Interviewer: The target is the Clp protease adapter protein ClpS from Oscillatoriales: MSVETIEKRSTVRKIAPRYRVLLHNDDFNSMEYVVQTLMHTVPSLTQPQAVNIMMEAHTNGLAVVIICAQEHAEFYSETLNNHGLISTIEPDE

The starting design is an antibody Fv, numbered sequentially along each chain: VH: EVQLVESGGGLVQPGGSLRLSCAASGFNFSMYSMNWVRQAPGKGLEWVSYINSVTYETYYADSVKGRFTISRDNAKNSLYLQMNSLRAEDTAVYYCARDHILHPKLPSEDNDGYWGQGTLVTVSS VL: DIVMTQSPLSLPVTPGEPASISCRSSQSLLDGNGYNYLDWYLQKPGQSPQLLIYLASYRLSGVPDRFSGSGSGTDFTLKISRVEAEDVGVYYCMQNYDLFTFGQGTRLEIK

Predicted structure:
């Protein structure tokens, strides 16, 4: 807790480091299962977004699911892996 | 062919209630997230409400939150909007709209968004 | 909420001339895969809105190639290379990055 944080807190919010949640291609699960799992895991995703993410992973081998704070990214990635998808995280740069 | 047919519009007094229905046919209704969008006479489009096809989570524009309830019955291929505590500013044509799920590398014919023809709600003394 | 701002709100055009409609969002619509979640709709007089352009730049099947969308992040443009009489109506941009928000609409009229 610094004095300068006190002065700036009155007008500016701090920005947490951001992480990419990645989905890797999956030849074992159906496209429907992937879309449904994405939407259940990441509630902010709409159906068009989940379909686009699934298609991107399918066609290019890798897709960004969401960019968020590290704690959320770790949770989302772990949850995707627990449901049989292949997911990793990396810093958003 | 895809069809969305809205019904249940009409004249109602301020503070009254109406229930809109949207009958869907020609596609697998349960697989699509659905919206209500409204347009006041002579004005622009305003998104009203959304229901997720997977989680069934519901979302509302601030202007209707607490007064309107979106719901769906997949067995009946139907979407609903319960409108309570109606106000003059709720006067509009209400459209039922299916999300599109378009992607450049998918055939577009099966993924199009569709809008019904709308049903008019008039809130007036 | 993401705010969508269109300009101009009224656009009189001589037939055969180009038209350009601007749409700005209060925050970026660009996802981590390079897609911008911005759609363009046309509402012809007396009709329901119809989709023209999705993901900022992709024409829906059956939309004439005189329509083109461009832009990224917060600034987007719909262009009509040669306006025809059938193009009359109100054009809306809509973000679908975080729920849905329409711009105010641009009324295109033949002068």
């Amino acid at each position: 807790m610094s004095v300068e944080t006190i002065e700036k807190r009155s007008t500016v919010r701090k920005i947490a480091p951001r992480y990419r949640v990645l989905l890797h291609n999956d030849d074992f699960n159906s496209m429907e299962y992937v879309v449904q799992t994405l939407m259940h895991t990441v509630p902010s995703l709409t159906q068009p977004q989940a379909v686009n993410i699934m298609m991107e992973a399918h066609t290019n081998g890798l897709a960004v699911v969401i960019i968020c704070a590290q704690e959320h990214a770790e949770f989302y990635s772990e949850t995707l892996n627990n449901h049989g998808l292949i997911s990793t995280i990396e810093p958003d740069e | 062919e895809v069809q969305l047919v809205e019904s249940g519009g009409g004249l109602v007094q301020p503070g009254g209630s109406l229930r809109l229905s949207c009958a869907a046919s020609g596609f697998n209704f349960s697989m699509y997230s659905m919206n209500w969008v409204r347009q006041a006479p002579g004005k622009g489009l305003e998104w009203v409400s959304y229901i997720n096809s997977v989680t069934y989570e519901t979302y509302y524009a601030d202007s209707v939150k607490g007064r309107f309830t979106i719901s769906r019955d997949n067995a009946k291929n139907s979407l609903y909007l319960q409108m309570n505590s109606l106000r003059a500013e709720d006067t509009a044509v209400y459209y039922c709209a299916r999300d599109h799920i378009l992607h450049p590398k998918l055939p577009s014919e099966d993924n199009d968004g569709y809008w019904g023809q709308g049903t008019l709600v008039t809130v007036s003394s | 909420d993401i705010v969508m701002t269109q300009s101009p709100l009224s656009l009189p055009v001589t037939p055969g001339e180009p038209a350009s409609i601007s749409c700005r969002s209060s925050q970026s619509l660009l996802d981590g895969n390079g897609y911008n979640y911005l759609d363009w709709y046309l509402q012809k007089p007396g009709q329901s809105p119809q989709l023209l352009i999705y993901l900022a730049s992709y024409r829906l099947s059956g939309v004439p190639d005189r329509f083109s969308g461009s832009g990224s992040g917060t600034d987007f443009t719909l262009k009509i290379s040669r306006v025809e009489a059938e193009d009359v109506g109100v054009y809306y941009c809509m973000q679908n990055y975080d729920l849905f928000t329409f711009g105010q609409g641009t009324r295109l009229e033949i002068k």

How does it sit?

Designer: Binder residues carry a VH or VL label; the others are the target's. VH loops surround Gln47 and cover helical patches around Met39 and Met55, while VL hydrogen-bonds to Gln49, Asn52, Glu56 and the Val64 backbone. All structures and outcomes here are computed, and only experiments could confirm them.

Interviewer: Consider phenylalanine in place of VH Val54, which rests against Gln36, Met39 and His40, and tyrosine in place of VH Lys105, which touches Thr59. Does predicted binding rise, fall or hold?

Designer: It falls sharply. No reliable pose emerges, so the contacts cannot tell us which substitution is responsible.

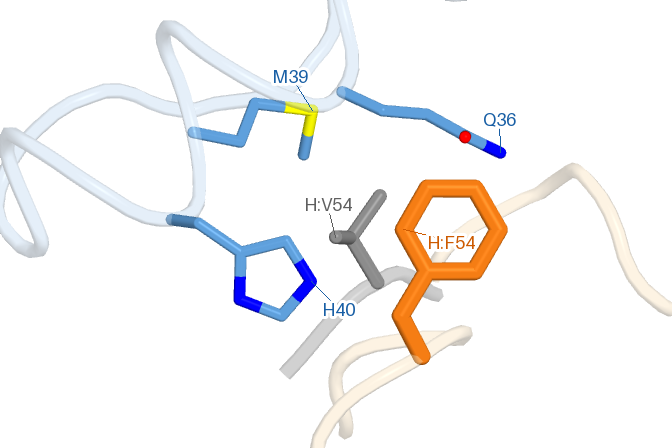
Phenylalanine in place of VH Val54, overlaid on the earlier pose near Gln36, Met39 and His40, with the old side chain gray, the new orange and target residues blue. The close-ups each come from a single predicted structure, whose polar contacts are dashed; a bond that most other predictions lack is treated as absent in the text.

Interviewer: The next candidate puts asparagine in place of VH Ser33, isoleucine in place of both VH Thr55 and VH Leu102, and aspartate in place of VL Tyr35. The originals contact Gln47, His40, nothing steadily, and Glu56, respectively. Does this undermine the current lead?

Designer: Yes, badly, in the prediction. The pose is uncertain, but aspartate may repel Glu56 where tyrosine offered a hydrogen bond.

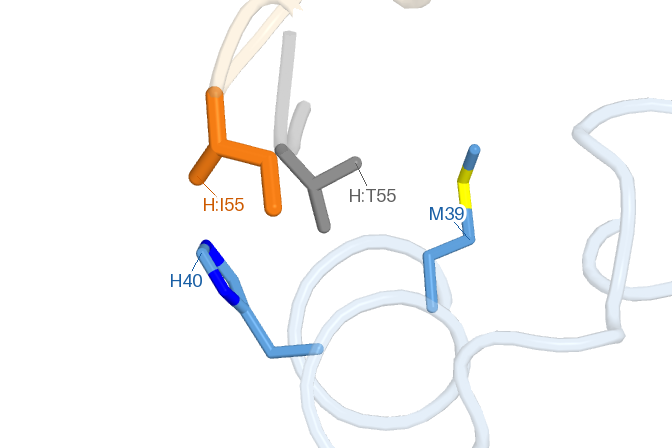
Isoleucine in place of VH Thr55, overlaid on the earlier pose near Met39 and His40.

Interviewer: VL Asn33 touches Glu56, Ala63 and Val64, bonding to the last one's backbone. VL Tyr37 touches Gln49 and bonds to Asn52. Is predicted binding lost with proline and aspartate in their respective places?

Designer: Yes, it declines, with no dependable pose. Proline cannot donate a hydrogen bond and aspartate lacks tyrosine's reach, so both bonds may be forfeited.

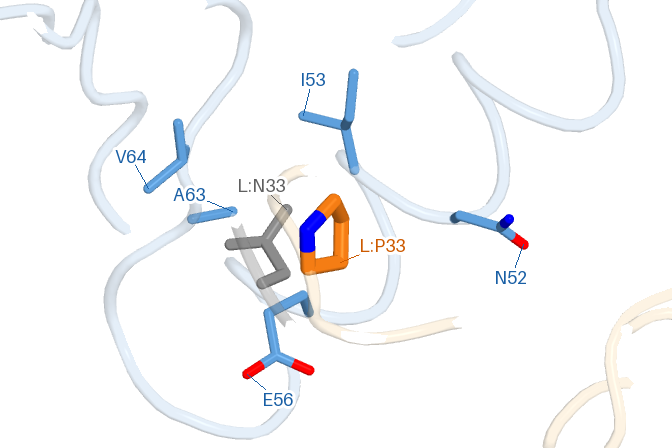
Proline in place of VL Asn33, near Glu56, Ala63 and Val64.

Interviewer: True or false: predicted affinity rises with phenylalanine in place of VH Val54, on its Met39 patch, plus glycine in place of VL Asn96, which grazes Gln49.

Designer: True, and this becomes the current lead. VH Phe54 lies against Gln36 and Met39, and the VL Gly96 backbone bonds to Gln49. VH Tyr50 gains Thr46 and the Gln47 backbone, and VH Glu57 meets Pro43. Dropping a side chain may let the VL loop settle closer. Since phenylalanine fits here, suspicion for the first candidate shifts to VH Tyr105.

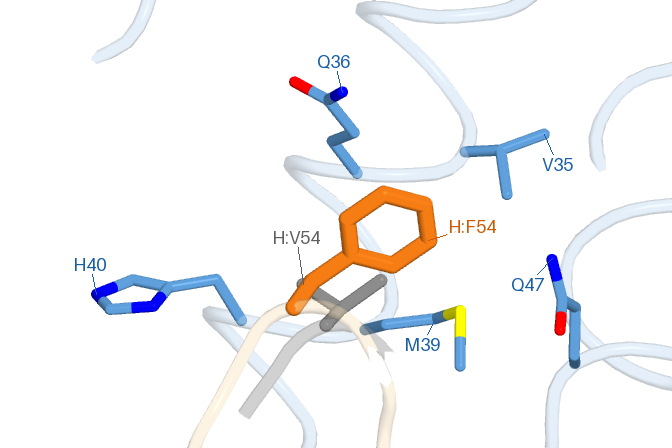
Phenylalanine in place of VH Val54, near Gln36, Met39 and His40.

Interviewer: Consider arginine in place of VH Ser33, whose backbone bonds to Gln47, and phenylalanine in place of VH Leu106, against Met55. Add tyrosine in place of VL Asp31 and serine in place of VL Gly32, which skim Asn52 and Val64. Where does predicted binding go?

Designer: Steeply down, leaving no trustworthy pose. Every substitution adds bulk, so crowding is plausible.

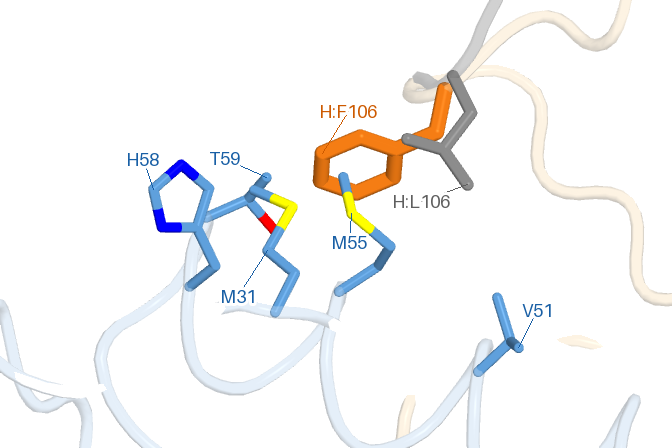
Phenylalanine in place of VH Leu106, overlaid on the earlier pose near Met55 and Thr59.

Interviewer: Does isoleucine in place of VL Gly32, beside Val64, with valine in place of VL Asn33, that residue's hydrogen-bond partner, undermine the current lead?

Designer: Yes, predicted binding is much weaker and the pose unresolved. Valine has no amide for that bond, and two branched residues may strain the loop.

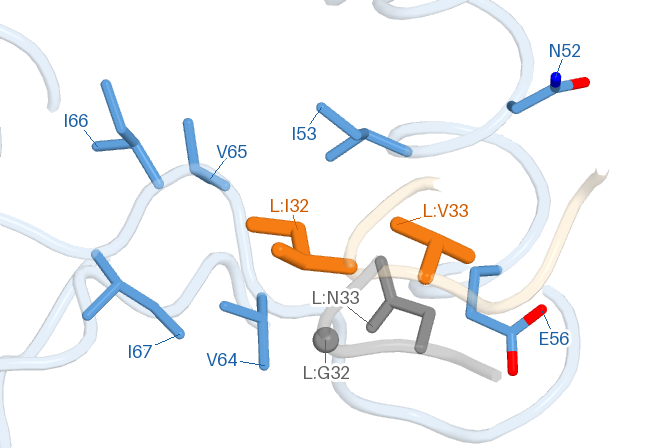
Isoleucine and valine in place of VL Gly32 and VL Asn33, near Glu56 and Val64.

Interviewer: Take aspartate in place of VH Tyr32 and proline in place of VH Ser33, both at Gln47. Add phenylalanine in place of VH Tyr59, bonded to the Pro43 backbone, and glutamate in place of VL Tyr35, which touches Asn52 and bonds to Glu56. Is predicted binding lost?

Designer: Yes, much of it. Without a settled pose I can only infer causes: proline removes a backbone donor, phenylalanine removes a hydroxyl, and another acid faces Glu56.

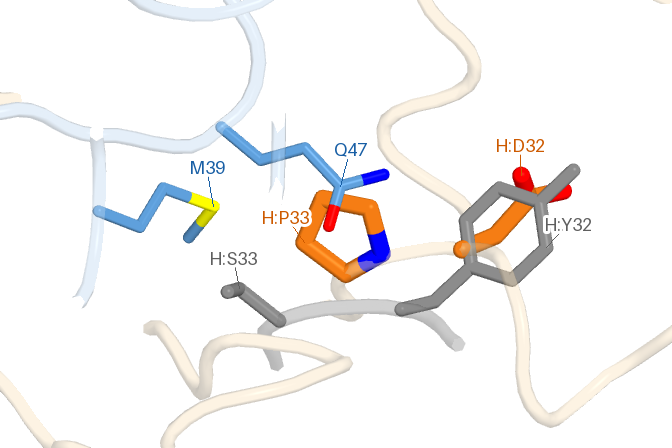
Aspartate and proline in place of VH Tyr32 and VH Ser33, near Met39 and Gln47.

Interviewer: True or false: lysine in place of VH Ser33, at Gln47, and asparagine in place of VH Leu106, on Met55, boost predicted affinity.

Designer: False; it drops heavily, and the placement is unreliable. Lysine may not fit where serine does, and polar asparagine is a poor partner for methionine.

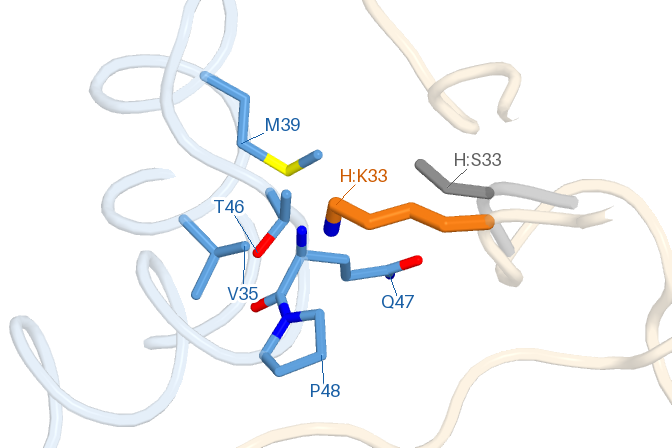
Lysine in place of VH Ser33, overlaid on the earlier pose near Thr46, Gln47 and Pro48.

Interviewer: Consider methionine in place of VH Ile101, against Gln47 and Val51, and arginine in place of VL Tyr35, at Asn52 and Glu56. What happens to predicted binding?

Designer: It rises, and both carry forward. VH Met101 keeps those contacts and reaches Val35, while VL Arg35 forms a salt bridge with Glu56. VH Thr55 gains Pro43 and VH Asp99 bonds to the Gln47 backbone, though VH Tyr50 and VL Tyr37 lose their bonds to Gln47 and Asn52. Flexible hydrophobic packing and charge pairing could each contribute.

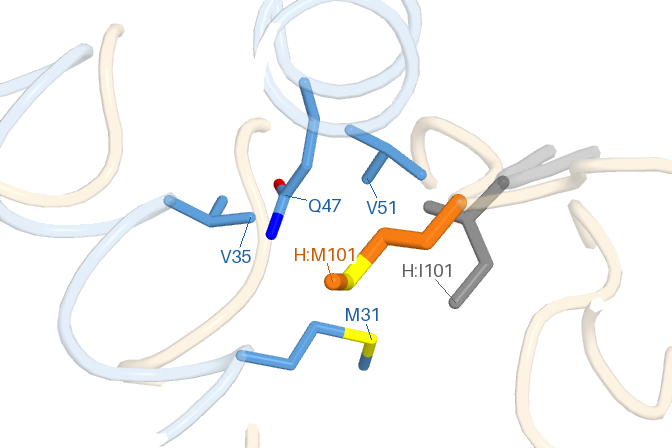
Methionine in place of VH Ile101, near Val35, Gln47 and Val51.

Interviewer: Does aspartate in place of VH Asn28, which has no lasting contact, with valine in place of VH Phe54, on Gln36, Met39 and His40, undermine the current lead?

Designer: No, it keeps pace in the prediction, so the lead stays. Valine covers the same patch, VH Asp28 makes no steady contact, and VH Lys105 leaves Thr59. The ring seems dispensable, suggesting that VL Gly96 drove the earlier gain.

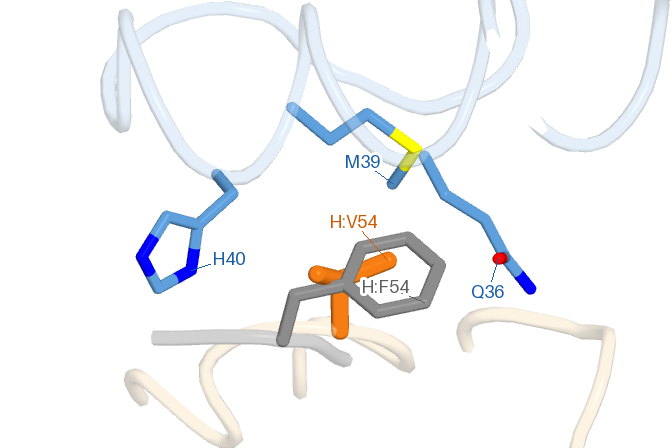
Valine in place of VH Phe54, near Gln36, Met39 and His40.

Interviewer: VH Tyr50 and VL Phe100 touch Thr46, VH Phe54 covers Met39, and VH Tyr59 brushes Pro43 and Ser44. Is predicted binding lost with phenylalanine, aspartate, lysine and aspartate in their places, in that order?

Designer: Yes, severely, and no convincing pose remains. Swapping rings for charges probably strips away packing, though no single substitution can be blamed.

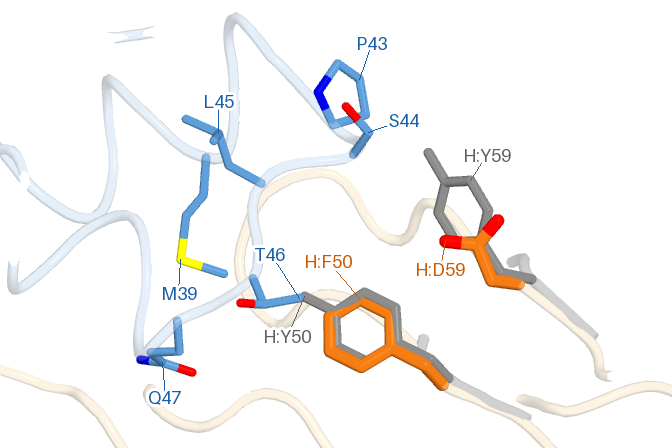
Phenylalanine and aspartate in place of VH Tyr50 and VH Tyr59, overlaid on the earlier pose near Pro43, Ser44 and Thr46.

Interviewer: True or false: proline in place of VH Tyr32, lightly touching Gln47, and methionine in place of VH Leu102, lightly touching Val51 and Asn52, raise predicted affinity.

Designer: False; it plunges, with the pose in doubt. Such faint contacts don't explain that, but proline might distort the loop that holds Gln47.

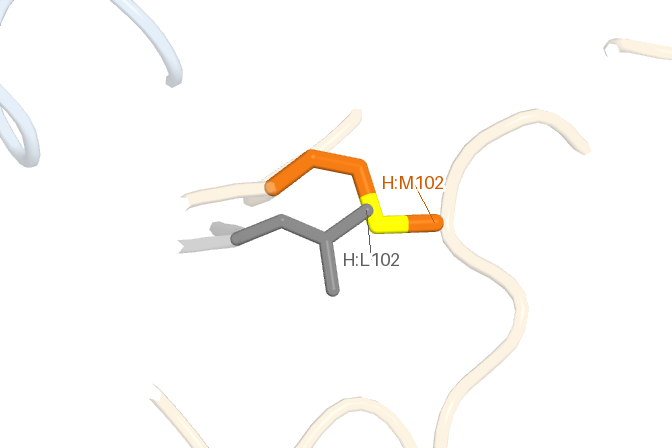
Methionine in place of VH Leu102, with no target residue near enough to draw.

Interviewer: Consider glutamine in place of VH Phe54, on the Met39 patch, and isoleucine in place of VH His103, against Asn52 and Met55. Is predicted binding raised, lowered or preserved?

Designer: Greatly lowered, with no clear pose. Glutamine may be too polar for that patch, and isoleucine lacks histidine's flat, polar ring.

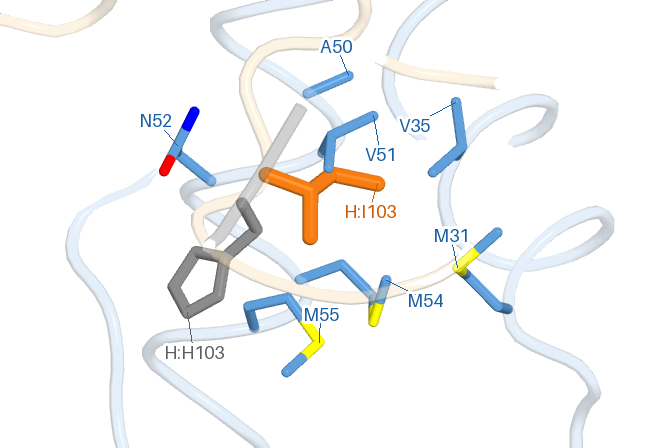
Isoleucine in place of VH His103, overlaid on the earlier pose near Asn52 and Met55.

Interviewer: Now aspartate in place of VH Asn28 and valine in place of VH Phe54 return. They join serine in place of VH Met31, which touches Glu32 and bonds to Gln47, and tyrosine in place of VH Asp99, which bonds to the Gln47 backbone and touches Pro48. Does that undermine the current lead?

Designer: No, it builds on it with a large predicted gain, and all four carry forward. VH Ser31 keeps the backbone bond to Gln47, VH Ser33 adds packing and hydrogen bonding there, and VH Tyr50 regains its bond. VH Tyr99 has no steady contact, and some packing on Pro43 and Pro48 disappears. The returning pair was neutral before, so VH Ser31, VH Tyr99 or both probably help, perhaps by reseating the loops around Gln47.

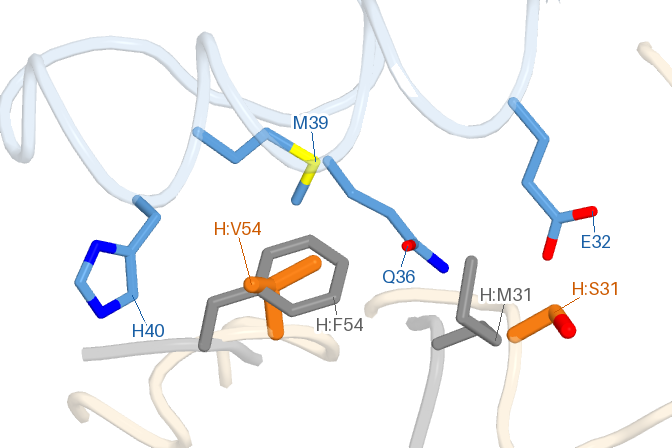
Valine and serine in place of VH Phe54 and VH Met31, near Glu32, Gln36, Met39 and His40.

Interviewer: Is predicted binding lost with glycine in place of VH Asn52, which grazes Met39 and Leu45, and valine in place of VH Leu106, on Met55?

Designer: Yes, it declines. Glycine has no steady contact, while valine still meets Met55. The shorter side chains may fit less snugly.

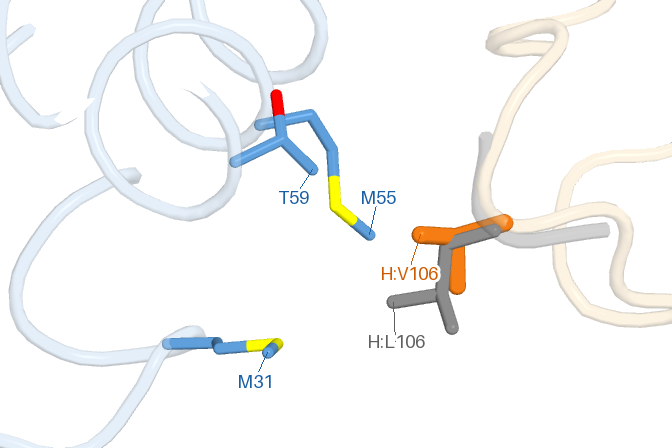
Valine in place of VH Leu106, near Met55 and Thr59.

Interviewer: True or false: tyrosine in place of VH Val54, on Gln36, Met39 and His40, and methionine in place of VH Glu57, just reaching Pro43, boost predicted affinity.

Designer: False; it stays about level, and neither is kept. Tyrosine covers Gln36 and Met39 but not His40, and methionine leans on Pro43. Again, a ring seems to offer little over valine.

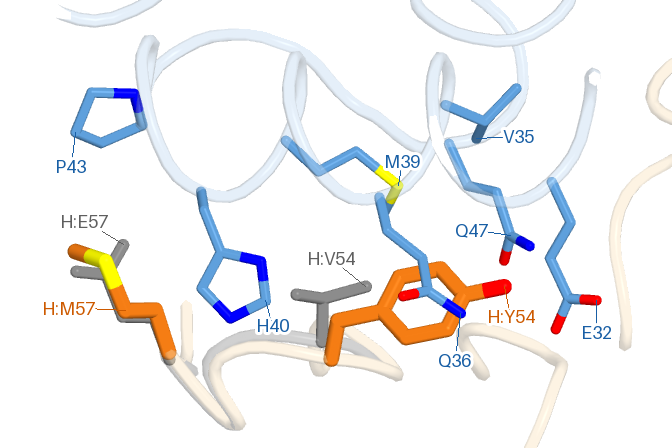
Tyrosine and methionine in place of VH Val54 and VH Glu57, near Gln36, Met39 and Pro43.

Interviewer: Consider isoleucine in place of VL Asn33, bonded to the Val64 backbone, and leucine in place of VL Gly96, now skimming Gln49. How does predicted binding respond?

Designer: It falls a long way. Isoleucine adds contact with Asn52 and Ile53 but loses the hydrogen bond. Leucine meets Pro48, and VL Arg35 loses packing against Glu56. Extra hydrophobic contact apparently cannot repay the lost bond or possible crowding.

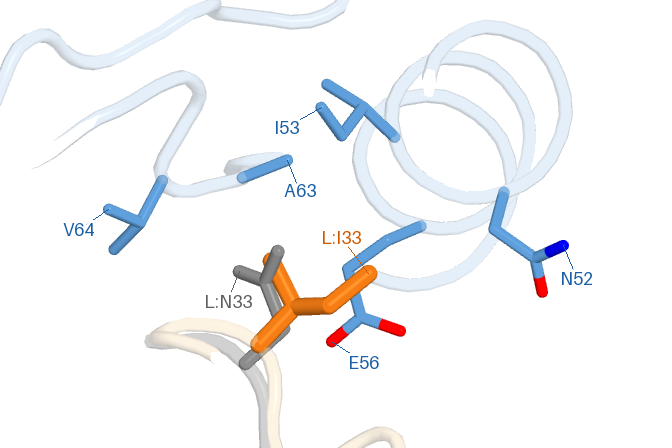
Isoleucine in place of VL Asn33, near Asn52, Ile53, Glu56 and Val64.

Interviewer: Which design is best overall?

Designer: The one with VH Asp28, Ser31, Tyr99 and Met101, plus VL Arg35 and Gly96. Its modelled interface is confident, and its predicted binding is far better than at the start: VH: EVQLVESGGGLVQPGGSLRLSCAASGFDFSSYSMNWVRQAPGKGLEWVSYINSVTYETYYADSVKGRFTISRDNAKNSLYLQMNSLRAEDTAVYYCARYHMLHPKLPSEDNDGYWGQGTLVTVSS VL: DIVMTQSPLSLPVTPGEPASISCRSSQSLLDGNGRNYLDWYLQKPGQSPQLLIYLASYRLSGVPDRFSGSGSGTDFTLKISRVEAEDVGVYYCMQGYDLFTFGQGTRLEIK

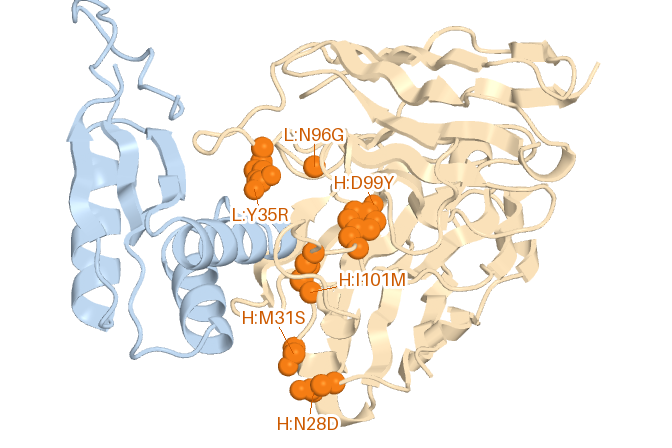
The final complex, with the target pale blue, the binder pale orange and side chains that differ from the start as orange spheres.

Interviewer: What does this target want from a binder?

Designer: The predictions favor hydrogen bonds around Gln47, from small serines at VH 31 and 33 and from VH Tyr50. They favor arginine at VL 35 opposite Glu56, asparagine at VL 33 for the Val64 backbone, and glycine at VL 96 near Gln49. Hydrophobic packing comes from VH Met101 at Val51, VH Leu106 at Met55, and valine or an aromatic ring at VH 54. VH His103, VH Tyr59, VL Tyr37 and VL Phe100 complete the main contacts.

They disfavor acids facing Glu56, larger residues or proline at VH 33, lysine or glutamine at VH 54, and nonpolar replacements for VL Asn33. Since those substitutions all came with others, each warning is an inference.